# Substitutions in a nanobody against a Pithovirus ankyrin repeat protein

The target is an ankyrin repeat protein from Pithovirus LCPAC401, possibly a single domain of it.

Target sequence: MKIMYNIRIVSFQLACARGQIEIVKSYIPYITPEEVRSDNNRAFGYACALGGLEMAQLLVKSFNLTKEDVRSGDNFALQKACDNNQIETAKWLVETFDFTKDDICAKNNFMIWAACWTGSILTVKWLVKEFKLTIQDLNRINPRISSFQAACEMGHFKIVKWLAEEFNLIERDDRAIECARTGGYEEIERWLVERFK

Starting nanobody, numbered sequentially along the chain: QVQLQESGGGLVQAGGSLRLSCAVSGINVNGYLMYWYRQAPGKQRELVAIIIDDDYTFYADSAKGRFTISRDNTKNTVYLQMDNLKPEDTAVYYCNAERRGQQYWGQGTQVTVSS

Here is the predicted structure of the unmutated complex.
């Protein structure tokens, strides 16, 4: 079965996001070093977000992407891998291009906050364990609420439970309860109330 | 279990507007390429719009300037705003989620544009 997709119209960047290795290879001879790096290495960022590890590695190898390229756009590629729960890619980026805890905790711990907001549970667990994030890291406000509160407001119950257990969160957090209520997640709200007794 | 459920279709006069919704459960829309397709009677299914990121979308030529794809990660829902509708937009509209060859499809919602 063949869904009619005009592959000739699909941009190089979309093929990267789709993980279409052979299509991307067919583009490589025609993509300039400047084009592949355009818009803060958007093609690489989408490979990391959705295209899979093999695609990300293909781009690095084929275009000789440097540490500066990989880290461009305020660590756009790593952020996108984390936002999309692409753990293998995120681990590879950190190991290969020397991302540090300072990189992970930048922008007031936005990376863990965004992972909680998006429901990226594998990313949350990995960031916490790999970089030994503390309760202070979890408690940073971004921009209105903490990472834990973001998970509550967005209804990510598995993340809420995991963080609560991992950090032994037992002290009453009225804002977390309010966030669950604001999001309309009664199950989370009830769970928090019972836990914080 | 992954489910994509389209809604918001219906009958509308030419020049009118409709907003389609695709409510998703079982997966996080943020981790997938999200598409709208349409299929008119007797025709092949065709791409309408793609959303990769909140700031990065693609449109078929027939949809450019009239349709807007968006998503709300808080509701795990994808939208297609269709403005200035024409009779040739009459079709069943399908939501699709794709990640590296894995695809999930909705059942479709009928849009009928009368002249």
């Amino acid at each position: 079965m063949k869904i009619m997709y005009n592959i000739r119209i699909v941009s190089f960047q979309l093929a990267c996001a789709r993980g279409q290795i052979e299509i991307v290879k067919s583009y490589i001879p025609y993509i300039t070093p400047e084009e592949v790096r355009s818009d803060n290495n958007r093609a690489f960022g989408y490979a990391c977000a959705l295209g899979g590890l093999e695609m990300a590695q293909l781009l690095v190898k084929s275009f000789n992407l440097t540490k500066e390229d990989v880290r461009s756009g305020d660590n756009f590629a790593l952020q996108k891998a984390c936002d999309n729960n692409q753990i293998e890619t995120a681990k590879w980026l950190v190991e290969t291009f020397d991302f540090t805890k300072d990189d992970i905790c930048a922008k007031n711990n936005f990376m863990i906050w965004a992972a909680c907001w998006t429901g990226s549970i594998l990313t949350v667990k990995w960031l916490v364990k790999e970089f030994k994030l503390t309760i202070q890291d979890l408690n940073r406000i971004n921009p209105r609420i903490s990472s834990f509160q973001a998970a509550c407001e967005m209804g990510h119950f598995k993340i809420v439970k995991w963080l609560a257990e991992e950090f032994n969160l037992i002290e009453r957090d009225d804002r977390a309860i309010e966030c669950a209520r604001t999001g309309g997640y009664e199950e989370i709200e009830r769970w928090l109330v019972e836990r914080f007794k | 279990q992954v489910q994509l459920q389209e809604s918001g279709g219906g009958l509308v006069q030419a020049g009118g507007s409709l907003r389609l919704s695709c409510a998703v459960s079982g997966i996080n829309v943020n981790g997938y390429l999200m598409y709208w397709y349409r299929q008119a009677p007797g025709k092949q299914r065709e791409l309408v719009a793609i959303i990769i990121d909140d700031d990065y979308t693609f449109y078929a030529d027939s949809a450019k300037g009239r349709f807007t794809i968006s998503r709300d990660n808080t509701k795990n829902t994808v939208y297609l705003q269709m403005d200035n509708l024409k009779p040739e937009d009459t079709a069943v509209y399908y939501c699709n989620a794709e990640r590296r060859g894995q695809q999930y499809w909705g059942q479709g919602t009928q849009v009928t544009v009368s002249s």

All structures and binding effects described here are computed, and none has been measured.

Step 1. Ile50Leu + Glu98Phe changes two nanobody loops. In CDR2, Ile50 rests against the target's Leu14, and in CDR3, Glu98 lies along the target's Arg18 and forms a salt bridge with it. The computed result is much weaker binding, so the starting sequence remains the working design. The variant has no reliable modelled pose. Losing the charge partner of Arg18 is a plausible cause, though the altered branching at position 50 may also matter.

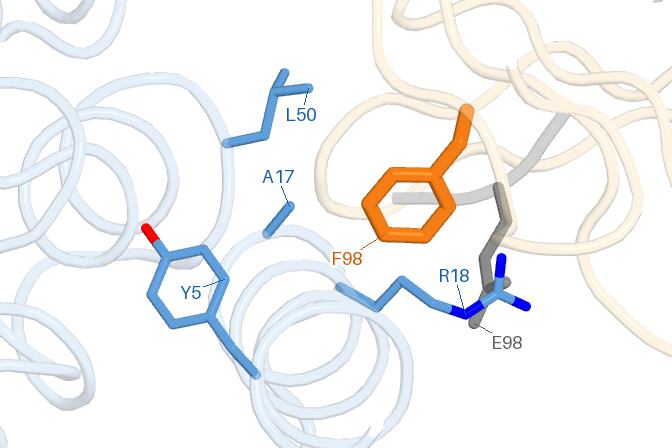
Glu98Phe near target Ala17, Arg18 and Leu50, with the old side chain in gray, the new one in orange and target residues in blue. Here and below, any dashes link polar atoms that lie close in one sampled model; a bond that most other predictions lack is treated as absent in the text.

Step 2. Asn30His replaces a CDR1 residue that only grazes the target's Leu50, Asp83, Asn84 and Thr118. The predicted interaction benefits, and His30 joins the working design. It hydrogen-bonds to the backbone of Asp83 and sits against Asp83, Asn84 and Thr118. The larger, polar ring probably fills space that asparagine left open, outweighing a lost hydrogen bond between nanobody Arg100 and target Gln86.

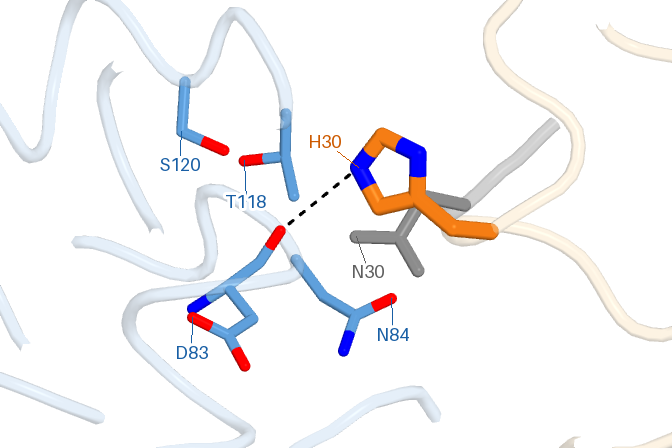
Asn30His near target Asp83, Asn84, Thr118 and Ser120.

Step 3. Ile52Pro + Arg99His alters a CDR2 residue that touches the target's Leu14 and Tyr46, and a CDR3 residue that brushes its Asn84 and Gln86. The pair is expected to weaken binding greatly and is dropped. No dependable pose emerges. Proline restricts the backbone and lacks an amide hydrogen, so it may distort CDR2, but its effect cannot be separated from that of His99.

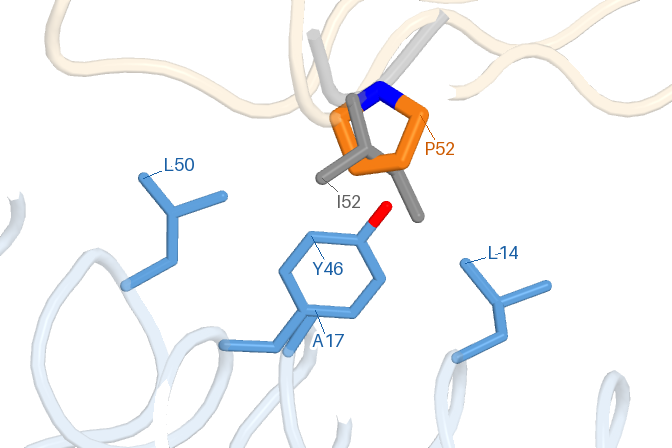
Ile52Pro near target Leu14, Ala17, Tyr46 and Leu50.

Step 4. Phe58Gly + Arg99Ser removes a CDR2 ring that lies on the target's Val10 and shortens Arg99, which is only loosely near target Asn84 and Gln86. Predicted affinity decreases relative to the working design, which stays unchanged. Neither new residue keeps a steady hold on the target, although nanobody Tyr56 now reaches Val10 and framework Asn73 meets target Trp117. Lost hydrophobic surface and added flexibility at position 58 may be responsible, with Ser99 also a candidate.

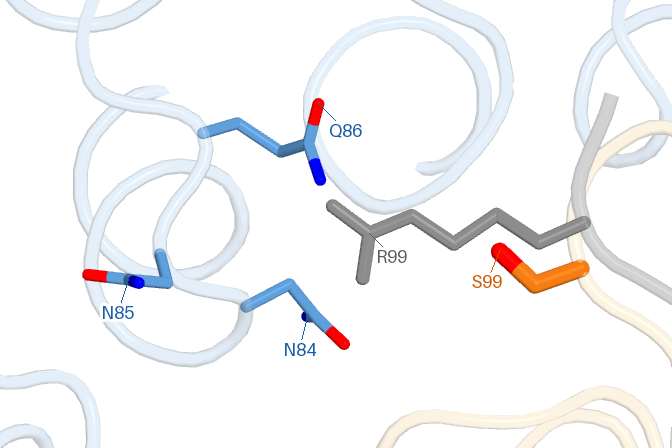
Arg99Ser near target Asn84, Asn85 and Gln86.

Step 5. Tyr56Arg + Arg100Lys involves two well-engaged residues. Tyr56 in CDR2 hydrogen-bonds to the target's Gln13 and lies against Gln13, Arg42 and Tyr46, while Arg100 in CDR3 covers its Leu50, Gly51 and Gly52. In silico, this looks like a major downgrade, and it is discarded. The variant cannot be placed on the target with confidence. Arg56 would bring positive charge beside Arg42, and Lys100 lacks arginine's flat guanidinium group, so either could be costly.

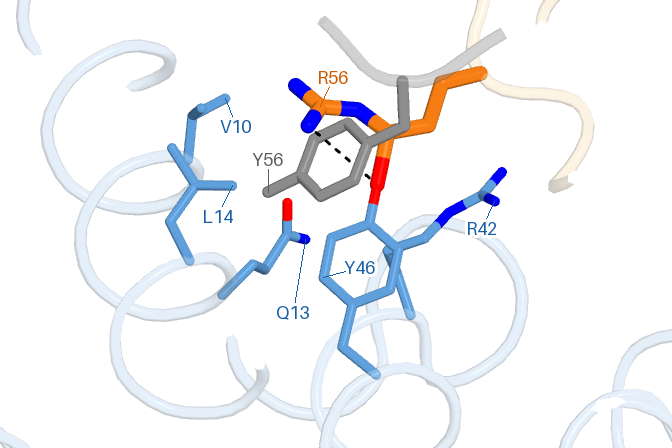
Tyr56Arg near target Val10, Gln13, Leu14, Arg42 and Tyr46.

Step 6. Asp55Arg reverses the charge of a CDR2 residue in light contact with the target's Arg42 and Tyr46. Computed binding is far weaker, and Asp55 stays. There is no trustworthy pose to inspect, but repulsion from the target's Arg42, and perhaps Lys80, is a likely explanation. Even a residue with little direct contact can be sensitive to the charges around it.

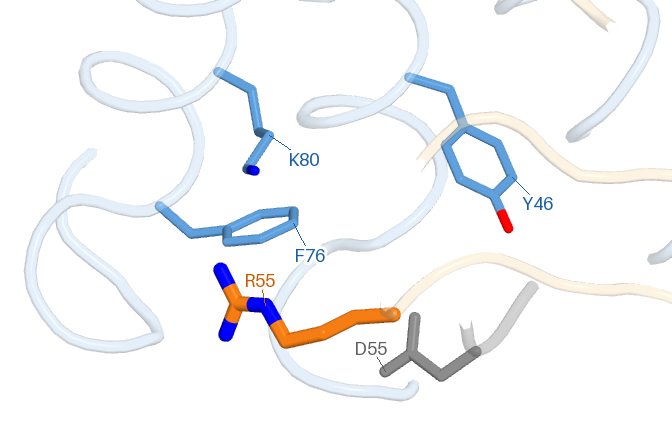
Asp55Arg near target Tyr46, Phe76 and Lys80.

Step 7. Glu98Gln neutralizes the nanobody residue that forms a salt bridge with the target's Arg18. The modelled interaction suffers, so Glu98 is retained. Gln98 only skims Arg18, and a regained hydrogen bond from nanobody Arg100 to target Gln86 does not make up the difference. Because glutamine is nearly the same size as glutamate, the comparison points to the value of the negative charge.

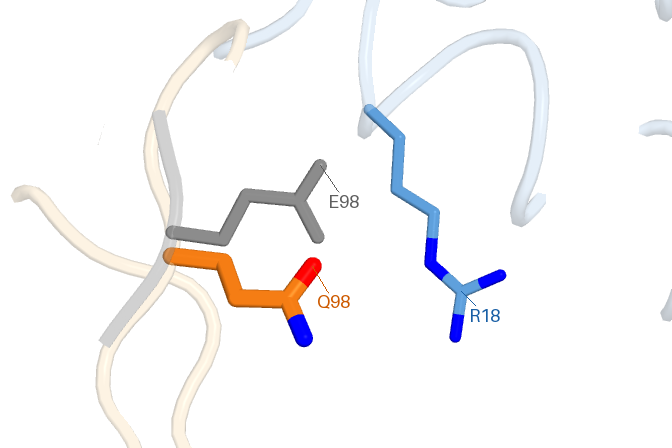
Glu98Gln beside target Arg18.

Step 8. Tyr32Asp + Glu98Asn changes a CDR1 residue in marginal contact with the target's Leu50, along with the salt-bridge partner of its Arg18. The combination is expected to weaken binding severely and is not kept. It yields no convincing pose. Asn98 is both uncharged and shorter than glutamate, which probably breaks the link to Arg18. Asp32 may add to the cost by placing a charge near hydrophobic Leu50.

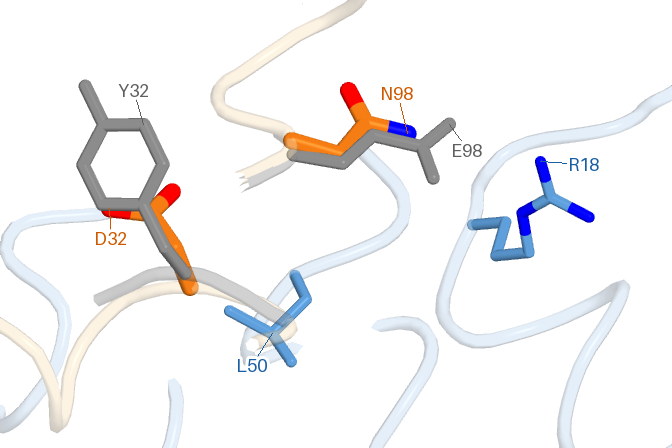
Tyr32Asp + Glu98Asn overlaid on the working design's pose, with target Arg18 and Leu50.

Step 9. Tyr56Phe removes the hydroxyl from a nanobody residue that hydrogen-bonds to the target's Gln13 and also touches Arg42 and Tyr46. Predicted affinity increases, and Phe56 enters the working design. The ring keeps these neighbours and adds target Leu14, which nanobody Phe58 also reaches. Nanobody Asp55 gains a backbone hydrogen bond to Arg42, while Arg100 slips off target Leu50 and Gly52. The hydrogen bond to Gln13 appears dispensable, and a nonpolar ring may settle better on this partly hydrophobic helical surface.

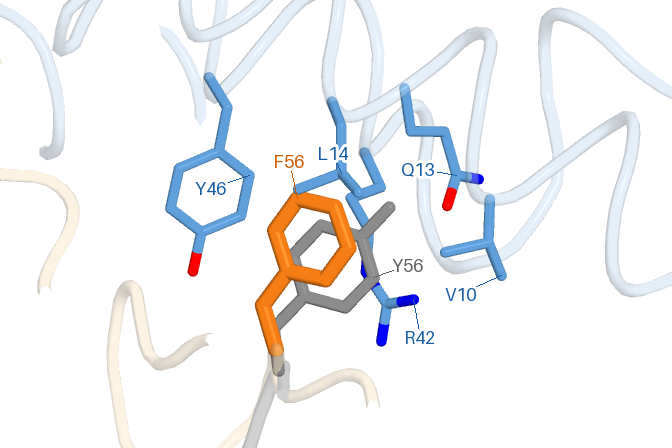
Tyr56Phe near target Val10, Gln13, Leu14, Arg42 and Tyr46.

Step 10. Gly31Met + Leu33Ile alters CDR1, where Gly31 hardly reaches the target's Leu50 and Asn84, and Leu33 lies against its Arg18 and Leu50. In silico, this looks like an upgrade, and both substitutions are carried forward. Met31 extends onto target Asn84 and Thr118, and Ile33 contacts Ala17 and Arg18. Nanobody Arg100 returns to Leu50, while Phe56 and Phe58 leave Leu14. Filling the space beside glycine is a plausible benefit, but neither substitution is tested alone.

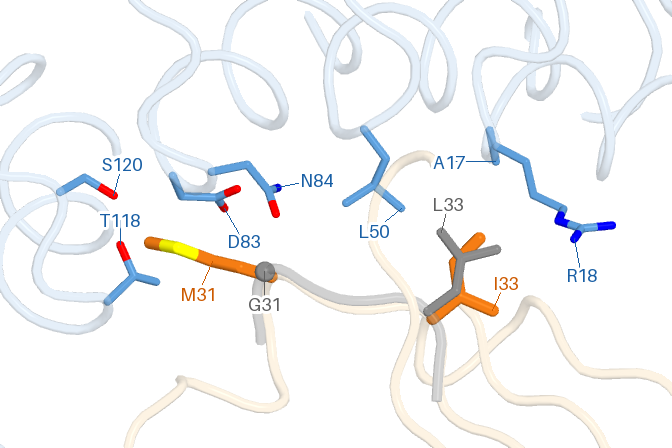
Gly31Met + Leu33Ile near target Ala17, Arg18, Leu50, Asn84 and Thr118.

Step 11. Asp53Ser + Glu98Asp shortens two acidic nanobody residues. Asp53 in CDR2 touches and hydrogen-bonds to the target's Tyr46 and pairs with Lys80, while Glu98 pairs with Arg18. Computed binding is weaker, and the working design stands. Ser53 preserves the Tyr46 interactions but loses the salt bridge, and Asp98 makes no lasting target contact. Aspartate seems too short to reach Arg18 despite its charge, although the penalty could come from either position.

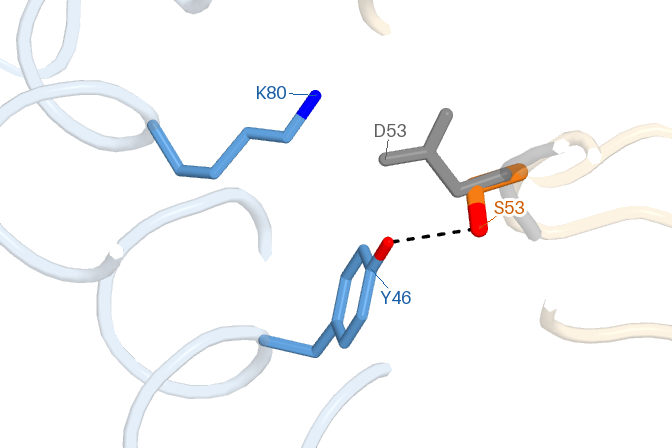
Asp53Ser beside target Tyr46 and Lys80.

Step 12. Met31Gln + Asp55Gly replaces the methionine lying on the target's Asn84 and Thr118, and the aspartate that makes a backbone hydrogen bond to its Arg42. The predicted interaction suffers badly, so neither is adopted. Gln31 keeps Asn84 and bonds to the target's Asp83 backbone, but Gly55 disengages. CDR2 contacts rearrange: Asp53 leaves target Tyr46 for Asn84, Asp54 engages Arg42 and Tyr46, and Phe56 loses Gln13. Glycine may loosen the loop, and the more polar Gln31 may fit less well than methionine.

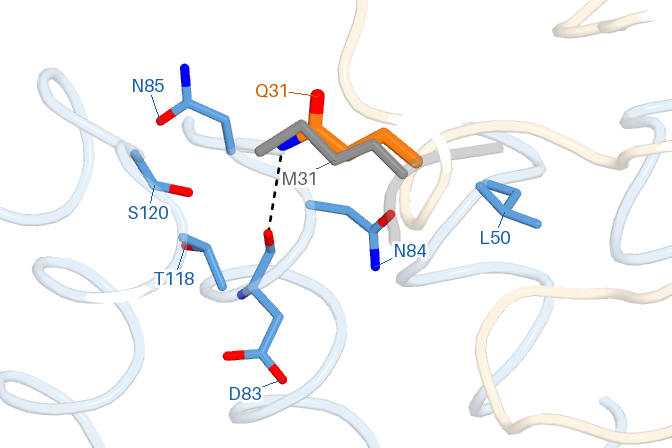
Met31Gln near target Asp83, Asn84, Thr118 and Ser120.

Step 13. Asp55Glu + Arg99Gln changes two nanobody residues with hydrogen bonds involving backbone atoms, Asp55 to the target's Arg42 and Arg99 to its Asn84. The pair is expected to improve binding and becomes part of the working design. Glu55 forms a salt bridge with Arg42, while Gln99 only brushes target Gln86. Nanobody Ile33 takes over target Leu14 from Ile52, Phe56 shifts from Gln13 and Arg42 to Val10, and Glu98 lies closer along Arg18. The salt bridge, the removal of a positive charge near a basic surface, or the repacking could each contribute.

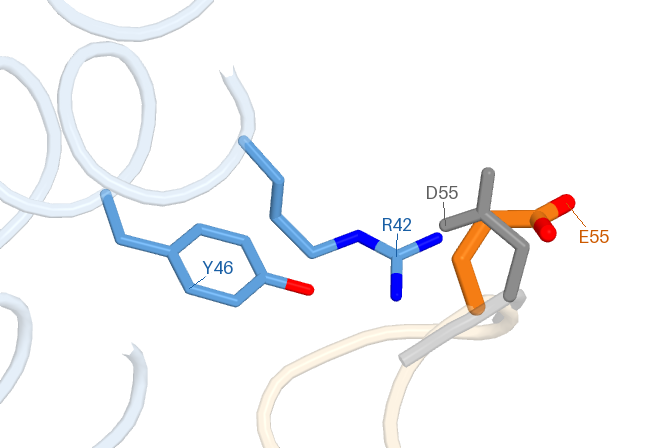
Asp55Glu beside target Arg42 and Tyr46.

Step 14. Glu98Gln is tried in this newer background, where Glu98 both lies along the target's Arg18 and forms a salt bridge with it. Predicted affinity decreases relative to the working design, and glutamate stays. Gln98 makes only faint contact with Arg18, and the repacking of nanobody Ile33, Ile52 and Phe56 from step 13 reverses. The same result in two backgrounds strengthens the case for this charge pair.

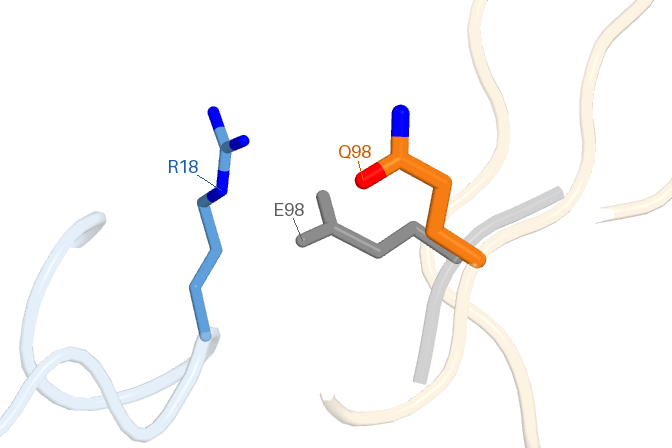
Glu98Gln beside target Arg18.

Step 15. Ile33Met + Ile52Tyr replaces two branched nanobody residues, Ile33 on the target's Leu14, Ala17 and Arg18, and Ile52 on its Tyr46. In silico, this looks like a steep downgrade, and both isoleucines remain. Met33 trades those neighbours for target Leu50. Tyr52 spreads across target Tyr46, Leu50, Lys80 and Asn84, hydrogen-bonding to the last, and nanobody Phe56 moves from Val10 to Leu14. The added contacts do not explain the result, but the bulky ring may crowd the interface, or Met33 may fit poorly where a branched side chain sat.

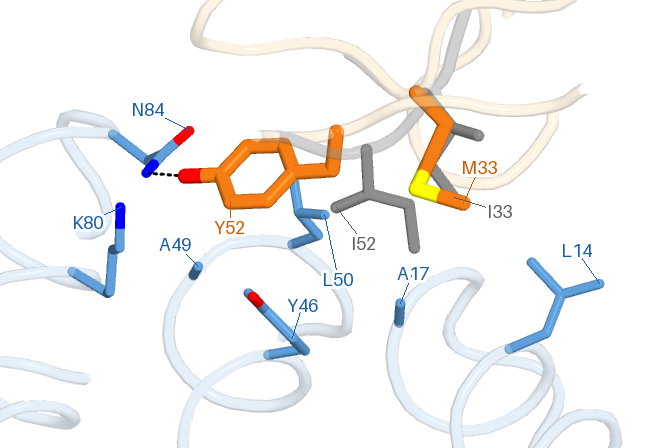
Ile33Met + Ile52Tyr near target Leu14, Ala17, Tyr46, Leu50, Lys80 and Asn84.

Step 16. Glu55Ala removes the nanobody side chain that forms a salt bridge with the target's Arg42. Computed binding is essentially unaltered, and the working design keeps Glu55. Ala55 makes a backbone hydrogen bond to Arg42 instead. The salt bridge therefore seems optional, which cautions against crediting it with the predicted gain in step 13.

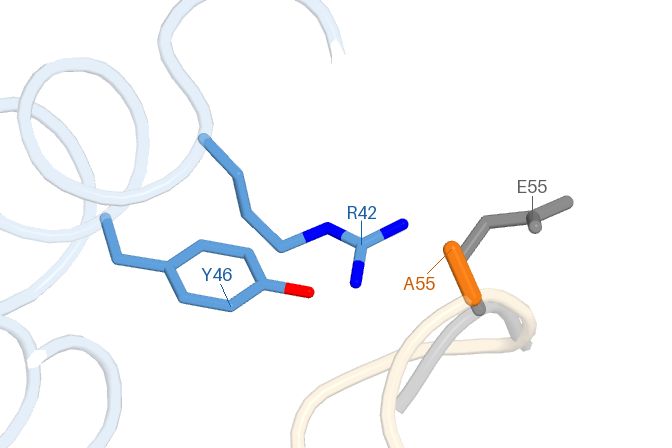
Glu55Ala beside target Arg42 and Tyr46.

The best design overall is the one from step 13, carrying Asn30His + Gly31Met + Leu33Ile + Asp55Glu + Tyr56Phe + Arg99Gln. It is predicted to bind far better than the starting nanobody, with a confidently modelled interface.

Final sequence: QVQLQESGGGLVQAGGSLRLSCAVSGINVHMYIMYWYRQAPGKQRELVAIIIDDEFTFYADSAKGRFTISRDNTKNTVYLQMDNLKPEDTAVYYCNAEQRGQQYWGQGTQVTVSS

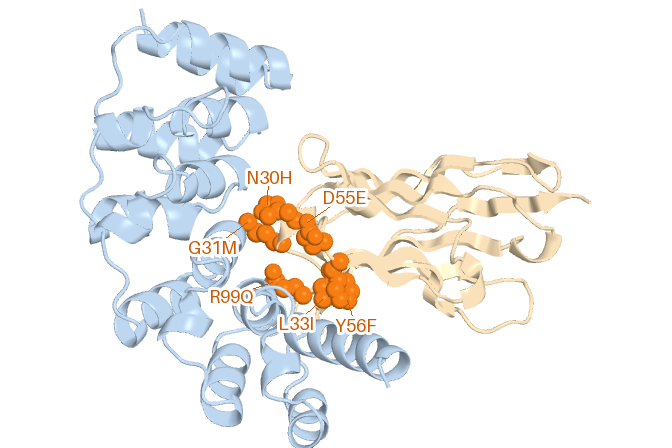
The final complex, with the target in pale blue, the nanobody in pale orange and side chains that differ from the start as orange spheres.

The predictions favor a binder that engages the target's Arg18 with glutamate at position 98, where both charge and length appear to matter. Nanobody Tyr35 hydrogen-bonds to the same arginine throughout the comparison of starting and final designs. They also favor nonpolar side chains over the target's Val10, Leu14, Ala17 and Tyr46: branched residues at positions 33, 50 and 52, and phenylalanine rather than tyrosine at 56.

Around the target's Asp83, Asn84, Thr118 and Ser120, the favored CDR1 has a hydrogen-bonding histidine at 30 and, with less direct evidence, methionine at 31, while Asn28 bonds to the Thr118 backbone. Nanobody Asp53 holds target Tyr46, and Arg100 reaches from the target's Leu50 backbone across Gly51 and Gly52 to Gln86. Position 55 accepts glutamate or alanine about equally.

The clearest things to avoid, according to the predictions, are positive charge at 55, near the target's Arg42, and loss of the charge at 98. Arginine at 56, proline or tyrosine at 52, and glycine at 55 or 58 are also suspect, although each appears only alongside another substitution.